Nanobody swaps against a bacterial DUF3606 domain-containing protein

An arginine on a helix stands at one side of this site on a bacterial DUF3606 domain-containing protein, beside hydrophobic residues from helix and strands. The binder is a nanobody (VHH), and both chains are numbered sequentially, without an antibody scheme. Structures and outcomes alike come from a structure prediction model, and none is measured.

Target sequence: MGSETETTTKVNKYKVERVEKTEAPDGMPEGNWHRYVIGQGSSRIEGLKTGTLKAVTQHAQTVAEDLNSRAGKGNSAYAARKRK

Starting binder: ELQLVESGGGLVQAGGSLTVSCAASGSIFSDYSMGWSRQAPGKERELVAEISSDGSLLYADTVKGRFTISRDNAKNTLYLQMNSLKPEDTAMYYCAASKRPAYRPEGFDYWGQGTQVTVSG

Here is the predicted structure of the unmutated complex.
Amino acid sequence: MGSETETTTKVNKYKVERVEKTEAPDGMPEGNWHRYVIGQGSSRIEGLKTGTLKAVTQHAQTVAEDLNSRAGKGNSAYAARKRK
Amino acid sequence: ELQLVESGGGLVQAGGSLTVSCAASGSIFSDYSMGWSRQAPGKERELVAEISSDGSLLYADTVKGRFTISRDNAKNTLYLQMNSLKPEDTAMYYCAASKRPAYRPEGFDYWGQGTQVTVSG
């Protein structure tokens, strides 16, 4: 009997969902802009960066991995170190 | 070293707009990734938007399409233009900076004191 049937055992990780060419954002210089979307369940983060589709996709994957690493917490101690 | 002072917070009605500013001093502003984080009572601080030294942008989905981060390197000033404000946007808004892109609040090295934004329905 495989009791790994807990319907919520998968933690929603941040994943790159979309990378697409876009126009320069308001107030930014022209360039090879791409929009990327990183999702976690119902949450989304949207980034805008210049570069080739491949370079921006790799960047977005790095951001998603960074966000996933902090899902274990402890990252907030980094800036504040609290006991100060 | 780098010092950050926010301003422009206040009370605004839902659906309204507000711009908050962050004046930087003490270091070369253009070398920094800059961002806005916010913290509502009883909640953890969350990244709202970040603009890297190379101009790359990042937005939380809760503010995407409504908020615009920008910087004026000549004036050493970071801006957050907030449109279509909702009561959920009520928070203390903090300016922050780091030498590398932070992607998250704990990645920033320098922080301002915050400016309160209150959105009433």

At the start, binder Leu57 and Tyr59 in CDR2 and Asp61 in the framework pair backbone to backbone with target strand residues Leu48, Glu46 and Arg44, respectively. Binder Asp54 and Lys64 form salt bridges with target Lys49 and Glu46, and Tyr103 in CDR3 rests on the target's helical Val63.

Step 1. With Y59W and R104G, the binder is predicted to hold the target far less firmly. Before the swaps, binder Tyr59 bonds to the backbone of target Glu46 and lies against target Leu48, while binder Arg104 grazes target Arg70. The variant cannot be placed reliably. Tryptophan may crowd the strand, or glycine may loosen CDR3. The starting design remains the running best.

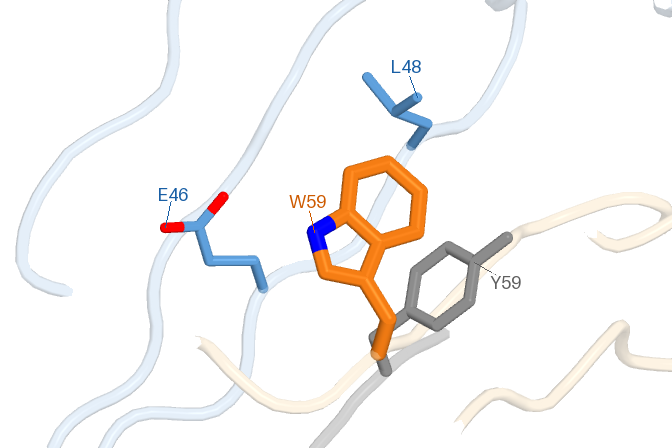
Y59W beside target Glu46 and Leu48, with the old side chain gray, the new one orange and target residues blue. Each close-up shows one of several predicted models, with close polar atoms joined by dashes; some don't hold up in repeat predictions, and the text doesn't count them.

Step 2. For predicted binding, the combination of D54I, G55K and Y103N is strongly detrimental. It removes the charge that pairs with target Lys49 and the ring on target Val63, and adds a long side chain where binder Gly55 skims target Met28 and Trp33. No dependable complex emerges, and any of these swaps could be responsible.

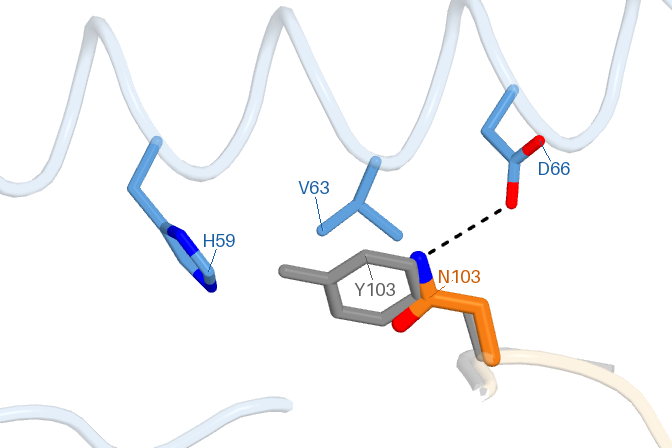
Y103N with target His59, Val63 and Asp66.

Step 3. In the model, the R100K and F108Y variant looks like a better binder than the running best. Neither CDR3 position keeps a contact with the target before or after, so the contacts do not explain the gain. Both swaps are conservative, one retaining a positive charge and the other an aromatic ring, and both are carried forward.

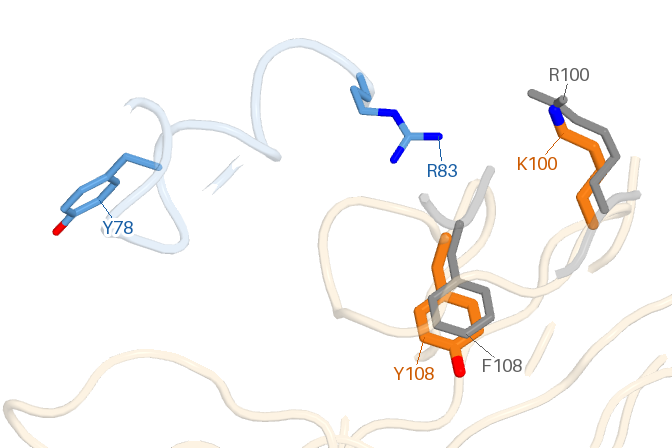
R100K and F108Y with target Tyr78 and Arg83.

Step 4. When D31N, R104Q and E106P are applied, contact with the target should strengthen greatly. Binder Arg104 lies against target Leu67 and Arg70, bringing like charges together. Neutral Gln104 keeps only the leucine contact, which plausibly relieves that repulsion. Binder positions 31 in CDR1 and 106 in CDR3 have no lasting contact either way, although proline could stiffen its loop. The credit cannot be divided, and all three join the running best.

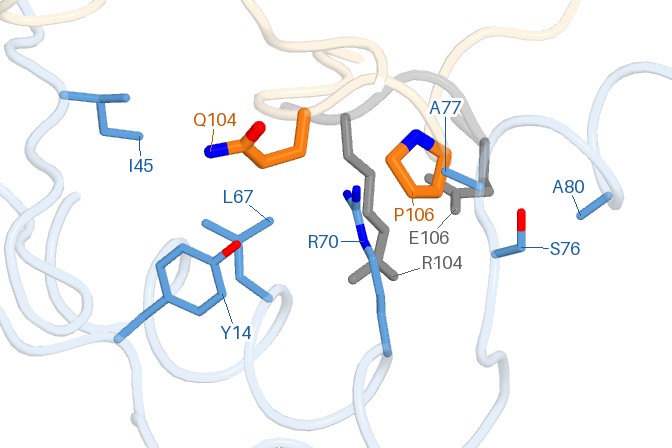
R104Q and E106P among target residues including Leu67 and Arg70.

Step 5. With S56F and L57Y, the binder is expected to grip the target much more weakly. Binder Ser56 hydrogen-bonds to target Lys49, and binder Leu57 nestles against target Pro25 and Leu48. With two rings in their place, the model finds no convincing arrangement. Losing the serine hydroxyl and altering the leucine's fit are both plausible causes.

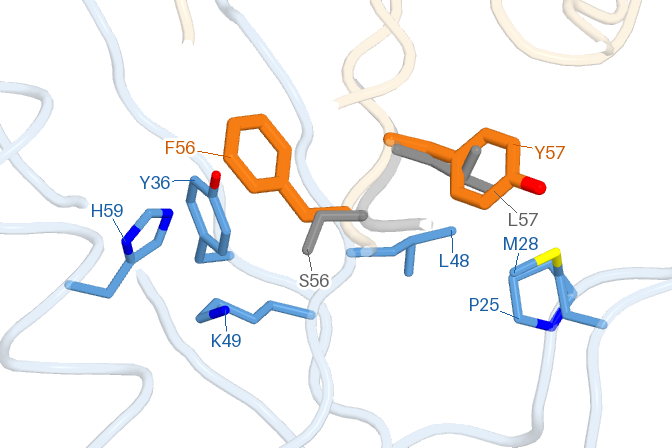
L57Y and S56F among target residues including Pro25, Leu48 and Lys49.

Step 6. For modelled binding, G55F, L58H and P105V together are very harmful. Histidine puts a polar ring where binder Leu58 meets target Tyr36 and Ile45, a hydrophobic surface that probably prefers leucine. Phenylalanine adds bulk near target Met28 and Trp33, while binder Pro105 has no stable contact to lose. The variant's placement is too uncertain to show new contacts.

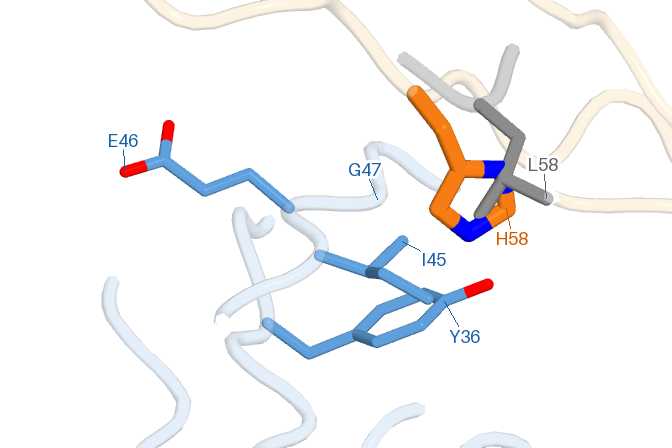
L58H with target Tyr36, Ile45, Glu46 and Gly47.

Step 7. The S33N and K99L variant is predicted to bind better than the running best. Neither binder position, 33 in CDR1 or 99 in CDR3, steadily touches the target before or after. However, binder Pro101 gains a backbone hydrogen bond to target Arg70, which suggests an indirect effect on how CDR3 sits. Both swaps are kept.

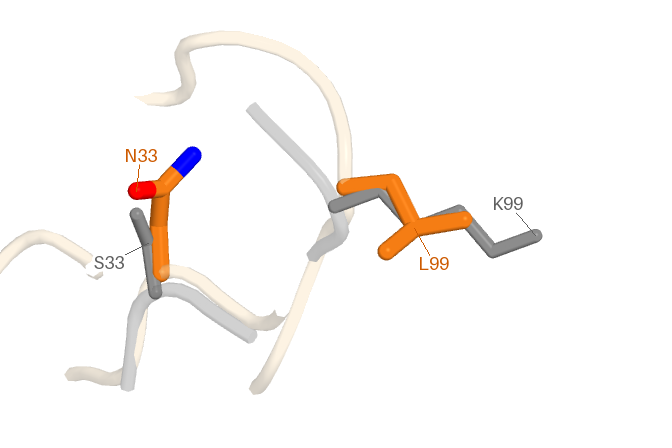
S33N and K99L, with no target residue near enough to draw.

Step 8. When K100R, Q104R and P106E are applied, contact with the target should weaken sharply. These swaps restore starting residues. Binder Arg104 still meets target Leu67 but again brings its charge near target Arg70. Binder Glu106 now leans on that arginine, while binder Arg100 has no regular partner. The binder shifts, losing the backbone bonds from its Pro101 and Ala102 to target Arg70 and the contact of its Tyr103 with target Leu67. This fits the repulsion inferred in step 4 without isolating it.

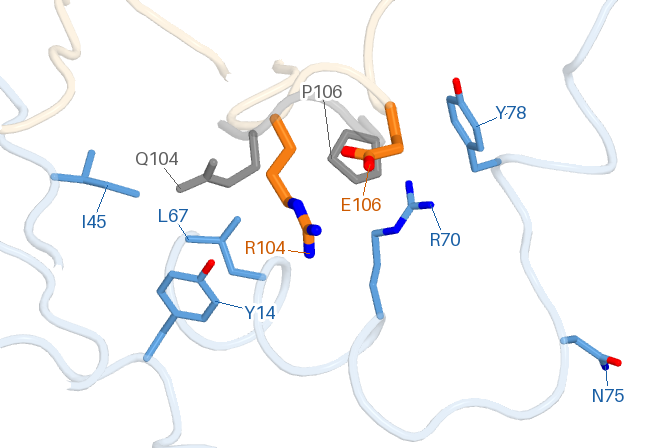
Q104R and P106E among target residues including Leu67 and Arg70.

Step 9. With L58I, Y59F and Y103F, the computed hold on the target is far weaker. Binder Ile58 keeps target Ile45 but loses target Tyr36, perhaps because it branches closer to the backbone than leucine. Both phenylalanines retain the contacts of the tyrosines they replace. The lost packing is the visible change, but the missing hydroxyls may also matter.

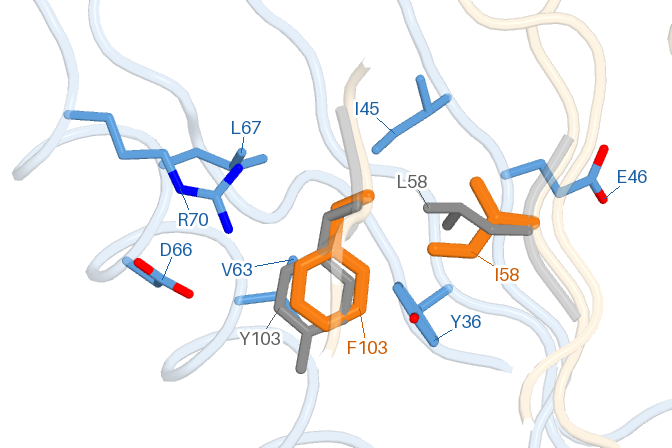
Y103F and L58I among target residues including Tyr36, Ile45, Val63 and Leu67.

Step 10. For predicted binding, the pair L57Y and Y103T is severely detrimental. Binder Leu57, on target Pro25 and Leu48, gives way to a larger ring. Binder Tyr103, which by now covers target Val63 and Leu67, gives way to a short polar side chain. No reliable binding position results, possibly because strand and helix contacts suffer together.

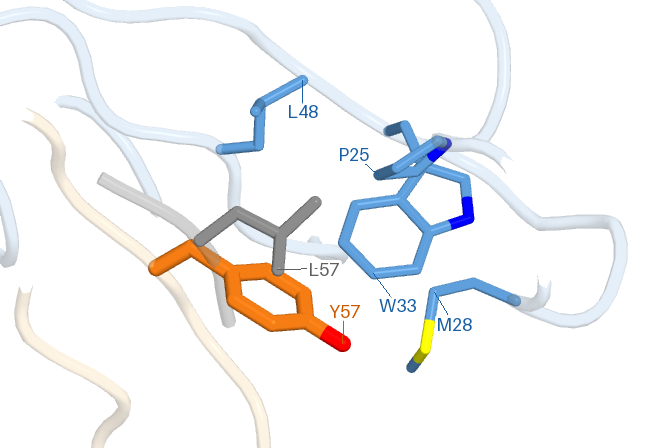
L57Y with target Pro25, Met28, Trp33 and Leu48.

Step 11. As modelled, the S53R and Y108F variant looks like a much worse binder than the running best. Binder position 53 in CDR2 has no persistent contact with either side chain. Binder Phe108 picks up target Tyr78, but the binder moves, its Pro101 losing the bond to target Arg70 and its Gln104 leaving target Leu67. The new aromatic contact apparently does not compensate.

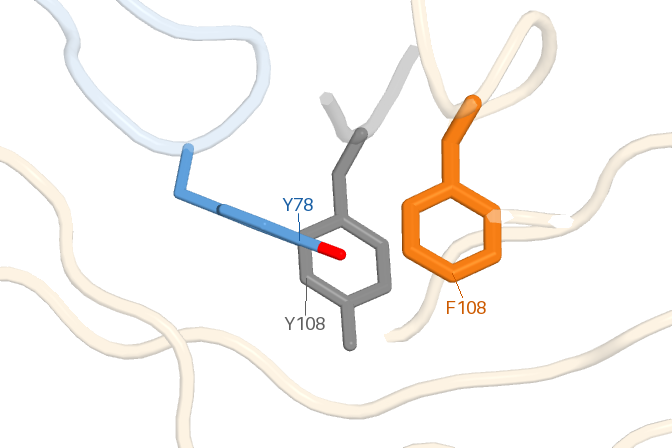
Y108F with target Tyr78.

Step 12. When L57I and G107I are applied, the interface should weaken greatly. Binder Leu57 fits against target Pro25 and Leu48, while Gly107 in CDR3 only brushes target Arg70. The variant has no trustworthy placement. Isoleucine is as hydrophobic as leucine, so shape at 57, or lost room and flexibility at 107, may be the cause.

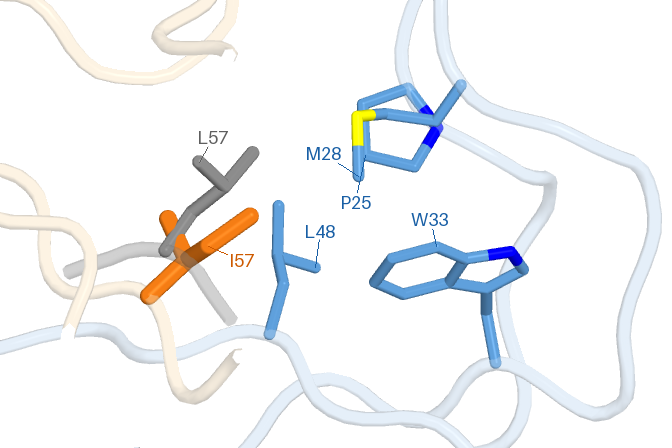
L57I with target Pro25, Met28, Trp33 and Leu48.

Step 13. With L58W and Y103V, the binder is predicted to hold on much less firmly. Tryptophan may be too large for binder Leu58's place on target Tyr36 and Ile45, and valine too short to span target Val63 and Leu67. These remain inferences, since the model cannot position the variant with confidence.

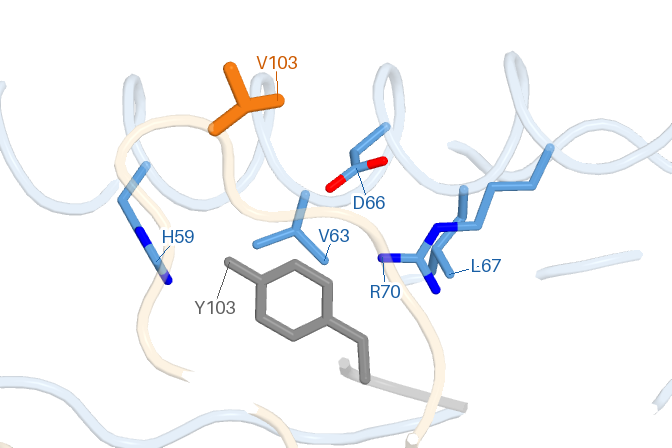
Y103V laid onto the earlier design's pose, among target residues including Val63 and Leu67.

Step 14. For computed binding, G55W, S56W and L58N together are highly unfavorable. Two small CDR2 residues become bulky, removing the hydroxyl that bonds to target Lys49, and a polar amide replaces the leucine on target Tyr36 and Ile45. The complex is left uncertain, with crowding and lost hydrophobic contact both possible.

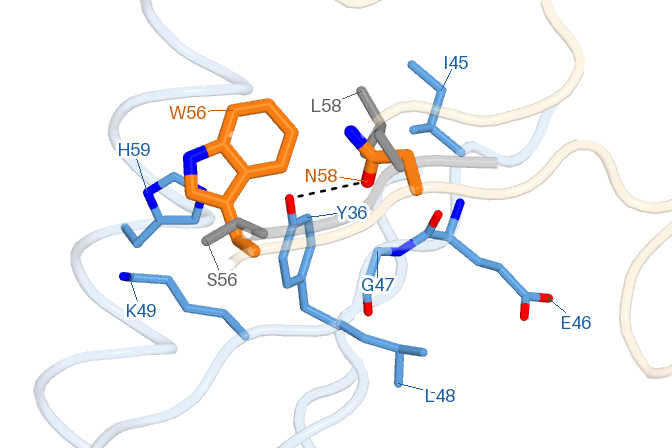
L58N and S56W among target residues including Tyr36, Ile45 and Lys49.

Step 15. The D54I, G55Y and L57Y variant is predicted to be a far poorer binder than the running best. Binder Tyr57 keeps its backbone bond and packing with target Leu48 but trades target Pro25 for Met28 and Trp33, so a ring can be accommodated here. Binder Tyr55 makes only glancing contacts. Target Lys49 loses both its salt bridge to binder Asp54 and its hydrogen bond to binder Ser56, and binder Asp61 nears the like charge of target Glu46. These polar costs may outweigh the new packing.

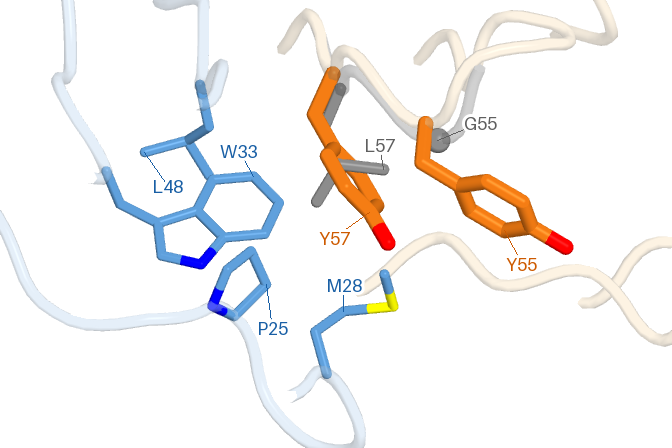
L57Y and G55Y with target Pro25, Met28, Trp33 and Leu48.

Step 16. When A102R and Y103A are applied, contact with the target should fall off steeply. Binder Ala102 bonds through its backbone to target Arg70, so an arginine there risks repulsion. Alanine at 103 strips the ring from target Val63 and Leu67. No credible complex remains to distinguish these effects.

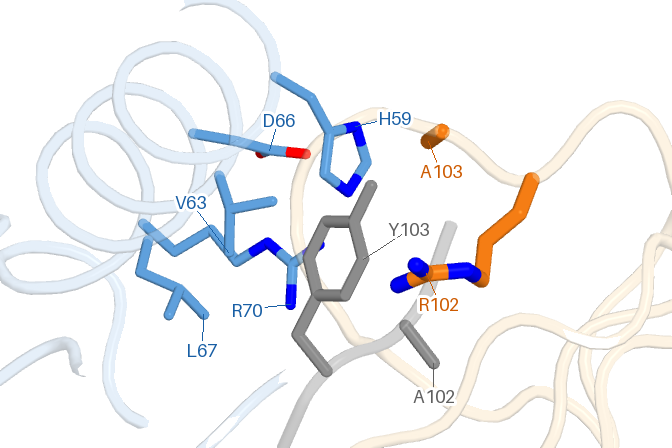
Y103A and A102R laid onto the earlier design's pose, among target residues including Val63, Leu67 and Arg70.

Step 17. With I28T, S98A and Y108F, the expected hold on the target is much looser. Binder positions 28 in CDR1 and 98 in CDR3 have no sustained contact before or after, and binder Phe108 merely grazes target Ala79. The binder shifts, and its Pro101 and Ala102 lose their bonds to target Arg70. As in step 11, Tyr108 may help position CDR3, but Y108F is never tested alone.

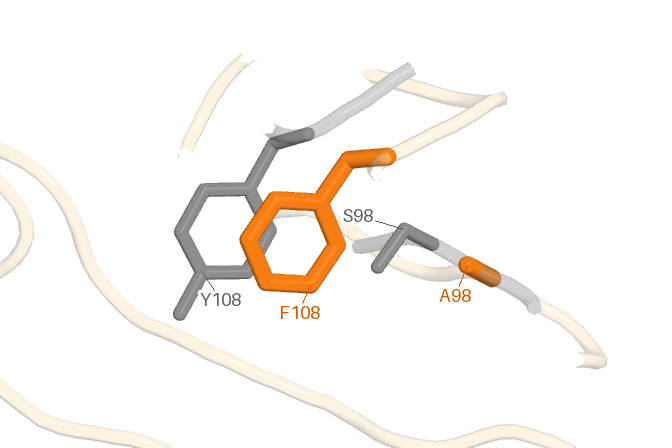
Y108F and S98A, with no target residue near enough to draw.

The best design overall comes from step 7 and carries D31N, S33N, K99L, R100K, R104Q, E106P and F108Y. Its interface is modelled with confidence, and it is predicted to bind far better than the start.

Final binder: ELQLVESGGGLVQAGGSLTVSCAASGSIFSNYNMGWSRQAPGKERELVAEISSDGSLLYADTVKGRFTISRDNAKNTLYLQMNSLKPEDTAMYYCAASLKPAYQPPGYDYWGQGTQVTVSG

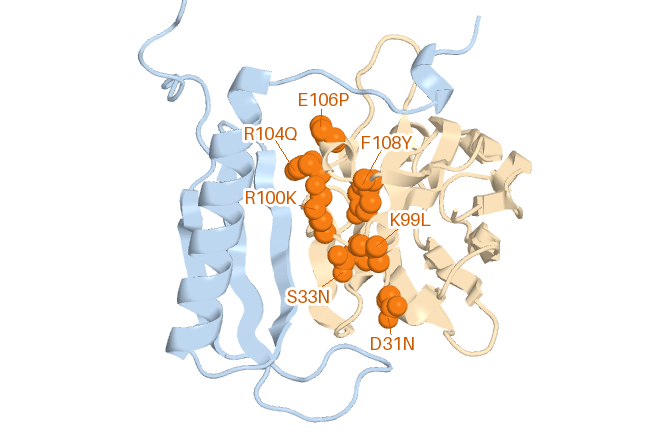
The whole final complex, with the target pale blue, the binder pale orange and side chains that differ from the start as orange spheres.

Along the target strand, the predictions favor backbone pairing through binder positions 57, 59 and 61, with leucine at 57 for target Pro25 and Leu48, leucine at 58 for target Tyr36 and Ile45, and tyrosine at 59 for target Leu48. Target Lys49 suits an acidic binder residue at 54 and a small hydroxyl at 56, with glycine between them. Binder Lys64, never varied, complements target Glu46.

At the helix, they favor binder Tyr103 across target Val63 and Leu67, neutral Gln104 beside it, and a CDR3 that offers the backbone of 101 and 102 to target Arg70. They disfavor positive charge near that arginine, bulky rings at binder 55 and 56, replacement of either leucine, and small residues at 103. Every step combines swaps, so each of these preferences is inferred from the overall pattern.